Scientist: The target is a DUF721 domain-containing protein from Magnetococcus.

Target sequence: MGKVVAPWMEHPTGQASLIWKYWHRAISPHIAQHTEPVRLNKGVLTVRVDSASWAQELSFLKTELLEHLNRVLPEPLVADMKFVQGPLKRHQQQRPPNPKTPLPPPRPDEQEKVRAIVAHVADATLRETLYRTLTKHLVWMRLHRSPFK

Starting binder: GEEEELEEELEILREIYEKIERLFNMLITAAIIAIQVLAKLEKETEDEEEKEILKTMQYALVAFLEELFEAMYAFSEMYEEEEEEIERRARRRQ

A model of the two together, with the target as the first chain:
């Protein structure tokens, strides 16, 4: 989600493709290999799963999945999930996601915190460098908080 | 037994990681505070030579922070790889 939102980013399947980009960073490999996001419509993410037992198990874990997924996304886009059984098309049509997906952009609260830290730094070049490296670090910490074990 | 030794190895690795992570966080915090103090002193100082020294110290601390972050990220990656390797060994024995 940069400064300009591409037209397809407003479409439910386009938003699911964004979520798929971060899927293996957000969801453990064990779960990820049996799931795929299909569409995000009005905050409800439809997730296709390859068996009824996975649909049942993930329904019990929904709250934790939502919290973790929204933590890694550029914005907390997902309010709810529903699970539907069906063949996993993304795993068949796409190469495995790059395990080193670029960090998402910083959120407004992270940006505001860093602006306060660098407020008194007079040198513009130094202020910009510090702002960039601190925002990157806050994003990194958000993504590398202890996963549930 | 060997199973107990593996679990002990994971516990030791975790303890070391937590201590080092705590050290990184302390150093990051100290560096940020130092930069903020130096920035305010630079603003208050009228002597141009002293201002340049204070600015140079800020640049040094920012460079230090960049190195700390890179080291912290590299260390976190190494820890994840080592933890996974230990768990892989445990699975092969079961």
């Amino acid at each position: 989600m940069g400064k300009v939102v591409a037209p397809w980013m407003e479409h439910p399947t386009g938003q699911a493709s964004l979520i798929w980009k971060y899927w293996h960073r957000a969801i453990s490999p064990h779960i990820a290999q049996h799931t795929e996001p299909v569409r995000l419509n009005k905050g409800v993410l439809t997730v296709r799963v390859d068996s009824a037992s996975w649909a049942q198990e993930l329904s019990f874990l929904k709250t934790e999945l939502l919290e973790h997924l929204n933590r890694v996304l550029p914005e907390p886009l997902v309010a709810d999930m529903k699970f539907v059984q069906g063949p996993l098309k993304r795993h068949q049509q796409q190469r495995p996601p790059n395990p080193k997906t670029p960090l998402p952009p910083p959120r407004p609260d992270e940006q505001e915190k860093v602006r306060a830290i660098v407020a008194h730094v007079a040198d513009a070049t130094l202020r910009e460098t510090l702002y960039r490296t601190l925002t990157k670090h806050l994003v990194w910490m958000r993504l590398h908080r202890s996963p549930f074990k | 037994g060997e199973e107990e030794e593996l679990e002990e190895e994971l516990e030791i690795l975790r303890e070391i990681y937590e201590k080092i992570e705590r050290l990184f966080n302390m150093l990051i915090t100290a560096a940020i505070i130092a930069i903020q103090v130096l920035a305010k002193l630079e603003k208050e100082t009228e002597d141009e030579e002293e201002k340049e020294i204070l600015k140079t110290m800020q640049y040094a601390l920012v460079a230090f922070l960049e190195e700390l972050f890179e080291a912290m990220y590299a260390f976190s990656e190494m820890y994840e790889e080592e933890e996974e390797e230990i768990e892989r060994r445990a699975r092969r024995r079961q």

Colleague: All structures here are computed, not measured, as is every judgment that binding rises, falls or holds.

Scientist: What do I35V, A39I and Y73V do? Binder Ile35 touches target Leu130, Ala39 meets target His120 and Val121, and Tyr73 lies against target Trp140 and hydrogen-bonds to His137.

Colleague: The variant ranks far worse, with no reliable pose. Lost reach at 35 and 73, or crowding at 39, could be responsible.

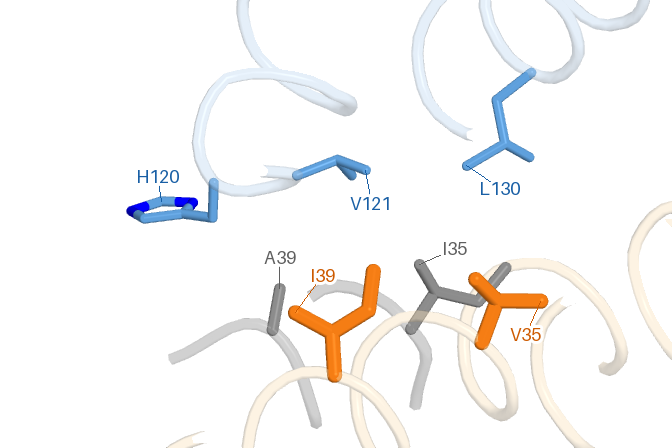
A39I and I35V near target His120, Val121 and Leu130, with old side chains gray, new ones orange and target residues blue. These views use one predicted model apiece and draw its polar contacts as dashes; a bond that most other predictions lack is treated as absent in the text.

Scientist: And I32E, L65V and E66D? Binder Ile32 rests on target Leu134, Leu65 grazes target Leu130, and Glu66 meets target Thr133.

Colleague: They are predicted to be strongly deleterious, leaving the pose uncertain. Burying a charge against leucine is one plausible cost.

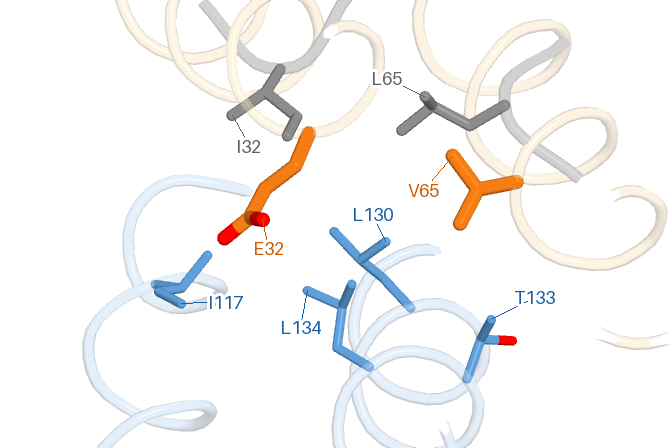
I32E and L65V with target Leu130, Thr133 and Leu134.

Scientist: What about L65Y with E83A? Binder Leu65 skims target Leu130, and Glu83 forms a salt bridge with target Lys149.

Colleague: That ranks worse. Binder Tyr65 reaches target Leu130, Thr133 and Leu134 and hydrogen-bonds to His137, but the salt bridge goes. The pose shifts, and binder Gln36 loses its hydrogen bond to the backbone of target Ile117, so the ring may gain contacts by displacing others.

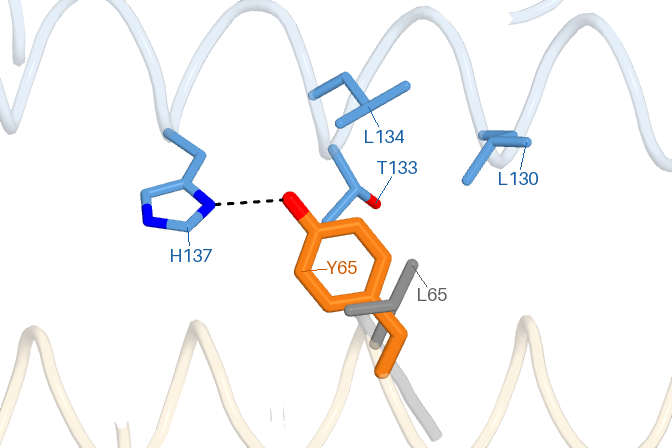
L65Y with target Leu130, Thr133, Leu134 and His137, the old binder overlaid on the new pose.

Scientist: Suppose E42A accompanies L65V? Binder Glu42 and Leu65 only brush target Ala122 and Leu130, respectively.

Colleague: It is a much poorer predicted binder, without a dependable pose. Such light contacts hardly explain that, though both variants with binder Val65 fare badly, and valine suits helices less than leucine does.

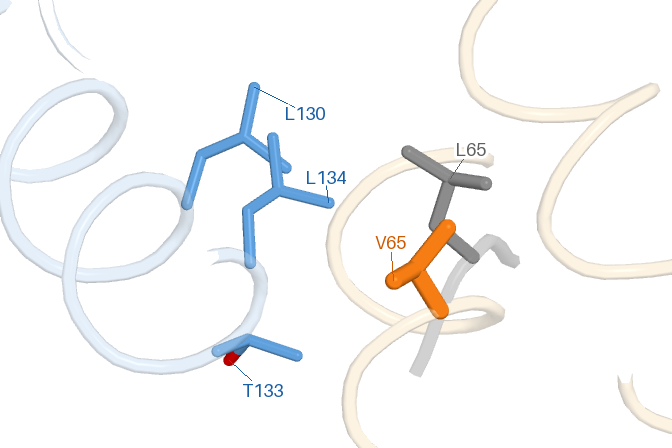
L65V facing target Leu130, Thr133 and Leu134.

Scientist: How about I35Y, Q36W and V62W? Binder Ile35 and Val62 share target Leu130, Val62 also touches target Leu126, and Gln36 bonds to the target's Ile117 backbone.

Colleague: These are expected to hurt badly, and no convincing complex emerges. The aromatic rings probably overfill the space.

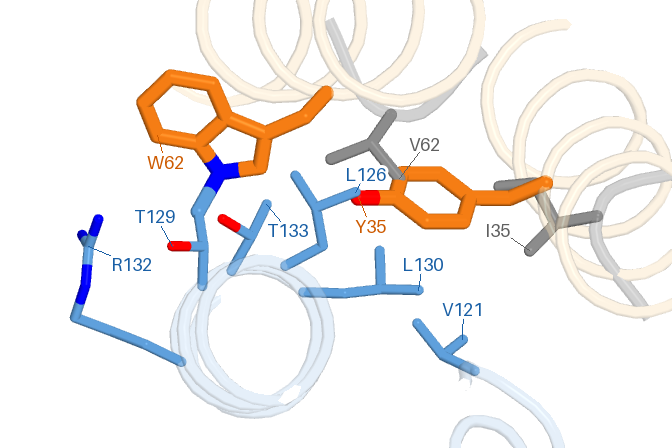
V62W and I35Y amid target Val121, Leu126 and Leu130.

Scientist: Take Q36M and K43E. Binder Gln36 has that backbone bond, and Lys43 lightly touches target His120.

Colleague: The variant ranks worse. Binder Met36 touches target Ile117 but cannot make the bond, while binder Lys40 and Glu43 are both off target His120. Weaker contact around that loop may contribute.

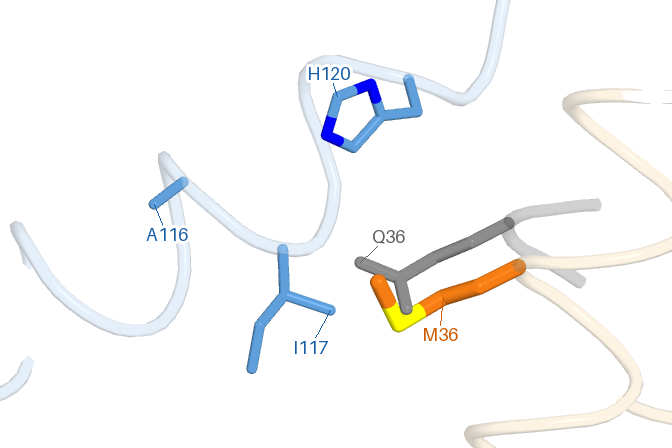
Q36M beside target Ala116, Ile117 and His120.

Scientist: And A39V, V62E and Y79W? Binder Ala39 meets target His120 and Val121, Val62 meets target Leu126 and Leu130, and Tyr79 has no stable target contact.

Colleague: They are predicted to be highly deleterious, with no trustworthy pose. Glutamate suits a leucine patch poorly, and position 39 may lack room for branching.

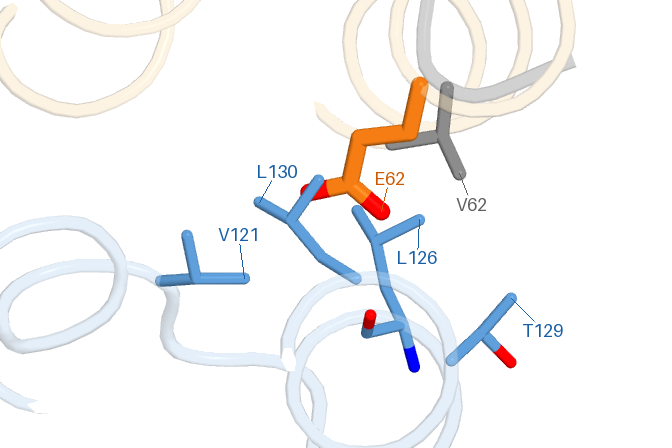
V62E near target Leu126 and Leu130, the variant overlaid on the earlier pose.

Scientist: What of Q36L with F69L? Binder Gln36 bonds to target Ile117, and Phe69 spans target Thr133, Leu134 and His137.

Colleague: The pair is predicted to be neutral, so the template stays. Binder Leu36 touches target Ile117, and Leu69 keeps only target His137. New salt bridges, from binder Lys55 to target Asp123 and binder Glu70 to target Lys136, may offset the losses.

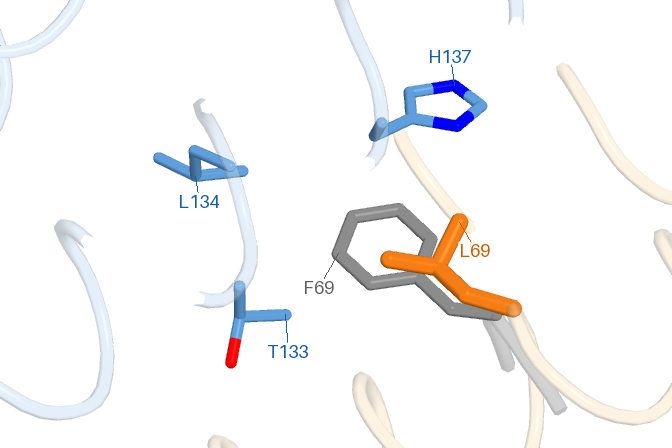
F69L with target Thr133, Leu134 and His137.

Scientist: Consider K55R, Y59K and M72L. Binder Lys55 has no lasting target contact, Tyr59 touches target Leu126 and hydrogen-bonds to Asp123, and Met72 lies against target His137 and Trp140.

Colleague: This ranks better and becomes the template. Binder Arg55 grazes target Asp123, Lys59 grazes target Leu126, and Leu72 retains target Trp140, while binder Gln36 adds packing against target Ile117. Positive charge near the aspartate may help, but no replacement can be credited alone.

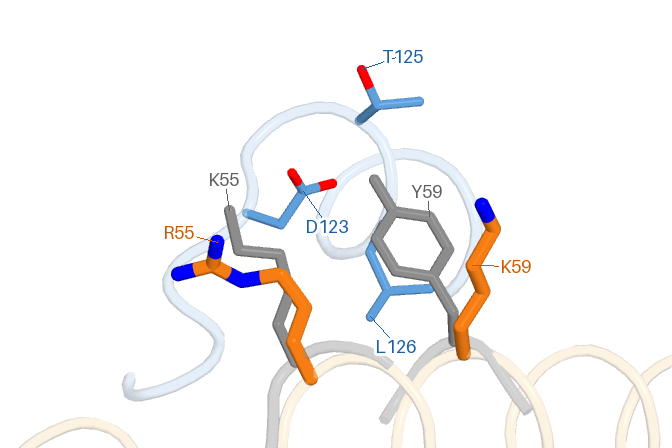
Y59K and K55R near target Asp123, Thr125 and Leu126.

Scientist: What do E21F, I35Y and Y73F do? Binder Glu21 makes no regular target contact, Ile35 touches target Leu130, and Tyr73 engages target His137 and Trp140.

Colleague: They rank far below the template, with the pose unresolved. Phenylalanine lacks the hydroxyl for bonding to target His137, and binder Tyr35 may again be too bulky.

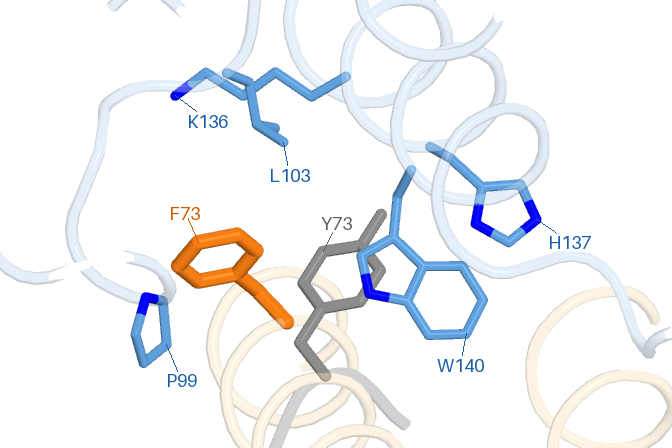
Y73F with target Lys136, His137 and Trp140.

Scientist: And Q36N, L72Q and Y73W? Binder Gln36 bonds to and rests against target Ile117, Leu72 and Tyr73 touch target Trp140, and Tyr73 bonds to target His137.

Colleague: That is a poorer predicted binder, in a shifted pose. Binder Asn36 keeps only the bond, Gln72 takes over bonding to target His137, and Trp73 meets target Leu103 and Trp140. Binder Phe69 leaves target Thr133 and Leu134, so the rearranged packing may fit less well.

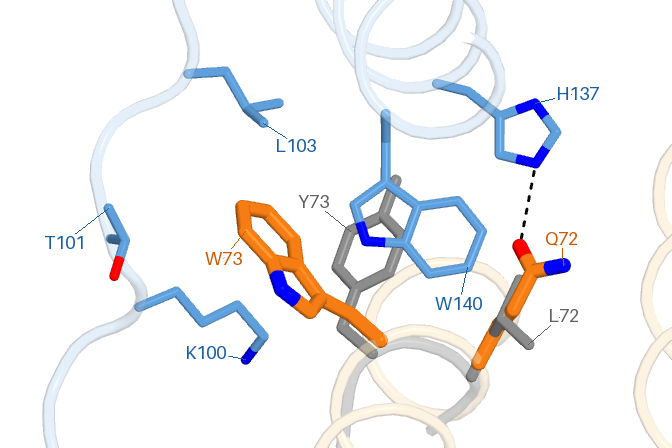
Y73W and L72Q with target Leu103, His137 and Trp140, the old binder overlaid on the new pose.

Scientist: How about Q58Y with E66L? Binder Gln58 brushes target Val121 and Leu126, and Glu66 brushes target Thr129 and Thr133.

Colleague: They are expected to hurt greatly. Binder Tyr58 settles against target Leu126 and Leu66 against target Thr133, but the pose moves and binder Ile35 loses target Leu130. That nonpolar contact may be worth more than the gains.

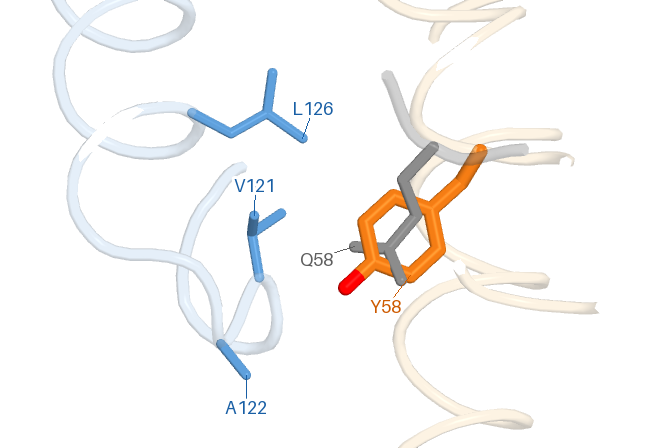
Q58Y near target Val121, Ala122 and Leu126.

Scientist: Take K40Y, V62F and E66Q. Binder Lys40 touches target His120, Val62 sits against target Leu126 and Leu130, and Glu66 skims target Thr129 and Thr133.

Colleague: The variant ranks far worse and yields no credible pose. As with tryptophan and glutamate, position 62 may not accommodate something larger than valine.

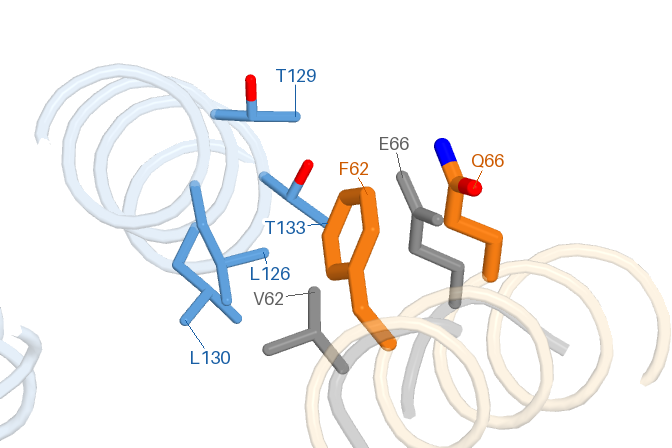
V62F and E66Q with target Leu126, Thr129, Leu130 and Thr133.

Scientist: What about E18M and E84K? Binder Glu18 has no persistent target contact, and Glu84 just reaches target Pro29.

Colleague: The ranking is about level, and the template stays. Neither new side chain holds a target contact, which probably explains the indifference.

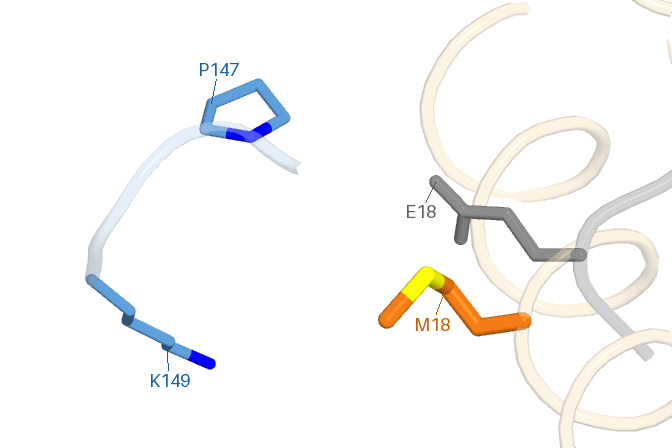
E18M with target Pro147 and Lys149.

Scientist: And E66I with F69L? Binder Glu66 grazes target Thr129 and Thr133, while Phe69 covers target Thr133, Leu134 and His137.

Colleague: This is a better predicted binder and becomes the template. Binder Ile66 still only grazes the threonines, Leu69 touches just target His137, and binder Val62 loses target Leu130. The contacts don't explain the gain, and greasiness at 66 seems insufficient, given the variant with leucine there.

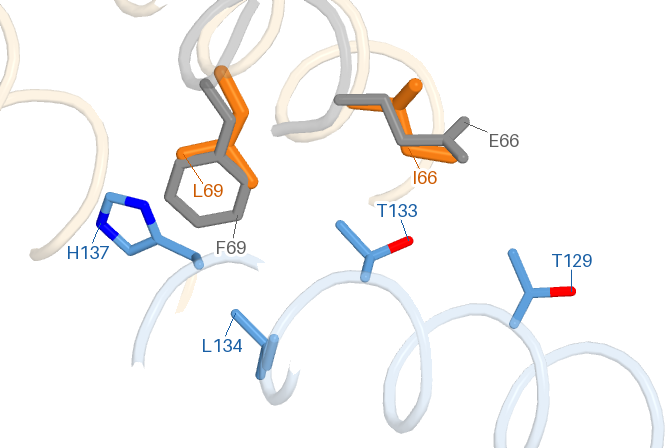
F69L and E66I with target Thr129, Thr133, Leu134 and His137.

Scientist: What do K43N, E44K and T56N do? Binder Lys43 rests against target His120, while Glu44 and Thr56 have no consistent target contacts.

Colleague: They are predicted to be neutral and are not kept. Binder Asn43 hydrogen-bonds to the backbone of target His120, perhaps an even trade for the lost packing. The other two remain unengaged.

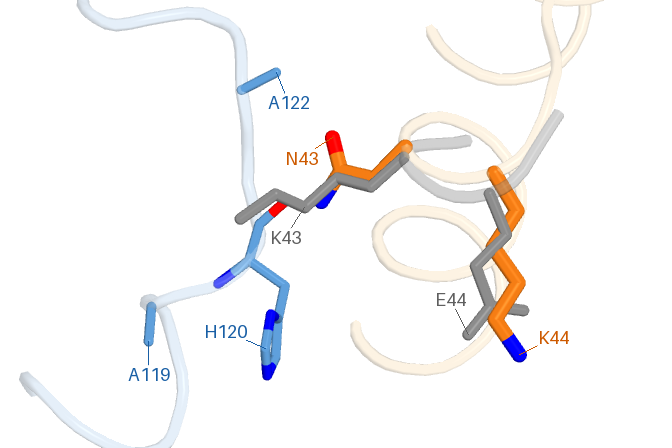
K43N and E44K near target Ala119, His120 and Ala122.

Scientist: Which design comes out best?

Colleague: The one carrying K55R, Y59K, E66I, F69L and M72L, which ranks better than the start and has a confidently predicted interface.

Its sequence is: GEEEELEEELEILREIYEKIERLFNMLITAAIIAIQVLAKLEKETEDEEEKEILRTMQKALVAFLIELLEALYAFSEMYEEEEEEIERRARRRQ

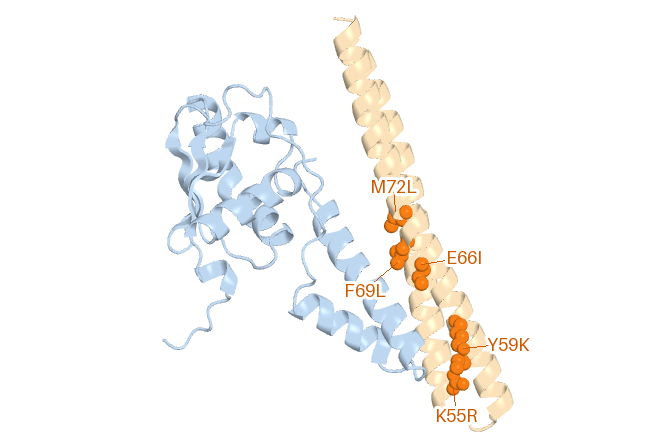
The final complex, with target pale blue, binder pale orange and side chains that differ from the start as orange spheres.

Scientist: So what does this target want from a binder?

Colleague: The predictions favor compact nonpolar side chains along its hydrophobic face: binder Ile32 against target Leu134, Ile35 against target Leu130, Val62 against target Leu126, and little Ala39 against target His120 and Val121. Binder Leu69 meets target His137, while Leu72 and Ser76 meet target Trp140.

They also favor binder Tyr73 bonding to target His137 and Gln36 bonding to the target's Ile117 backbone, though the latter is absent in one neutral variant. Basic residues at binder 55 and 59 appear to suit the region around target Asp123, and lysine or asparagine at 43 can engage target His120. Position 66 accepts isoleucine, for unclear reasons.

They disfavor rings at binder 35 and 62, acids at 32 and 62, branching at 39, and replacing Leu65 or Tyr73. Since replacements always come in groups, each preference remains an inference.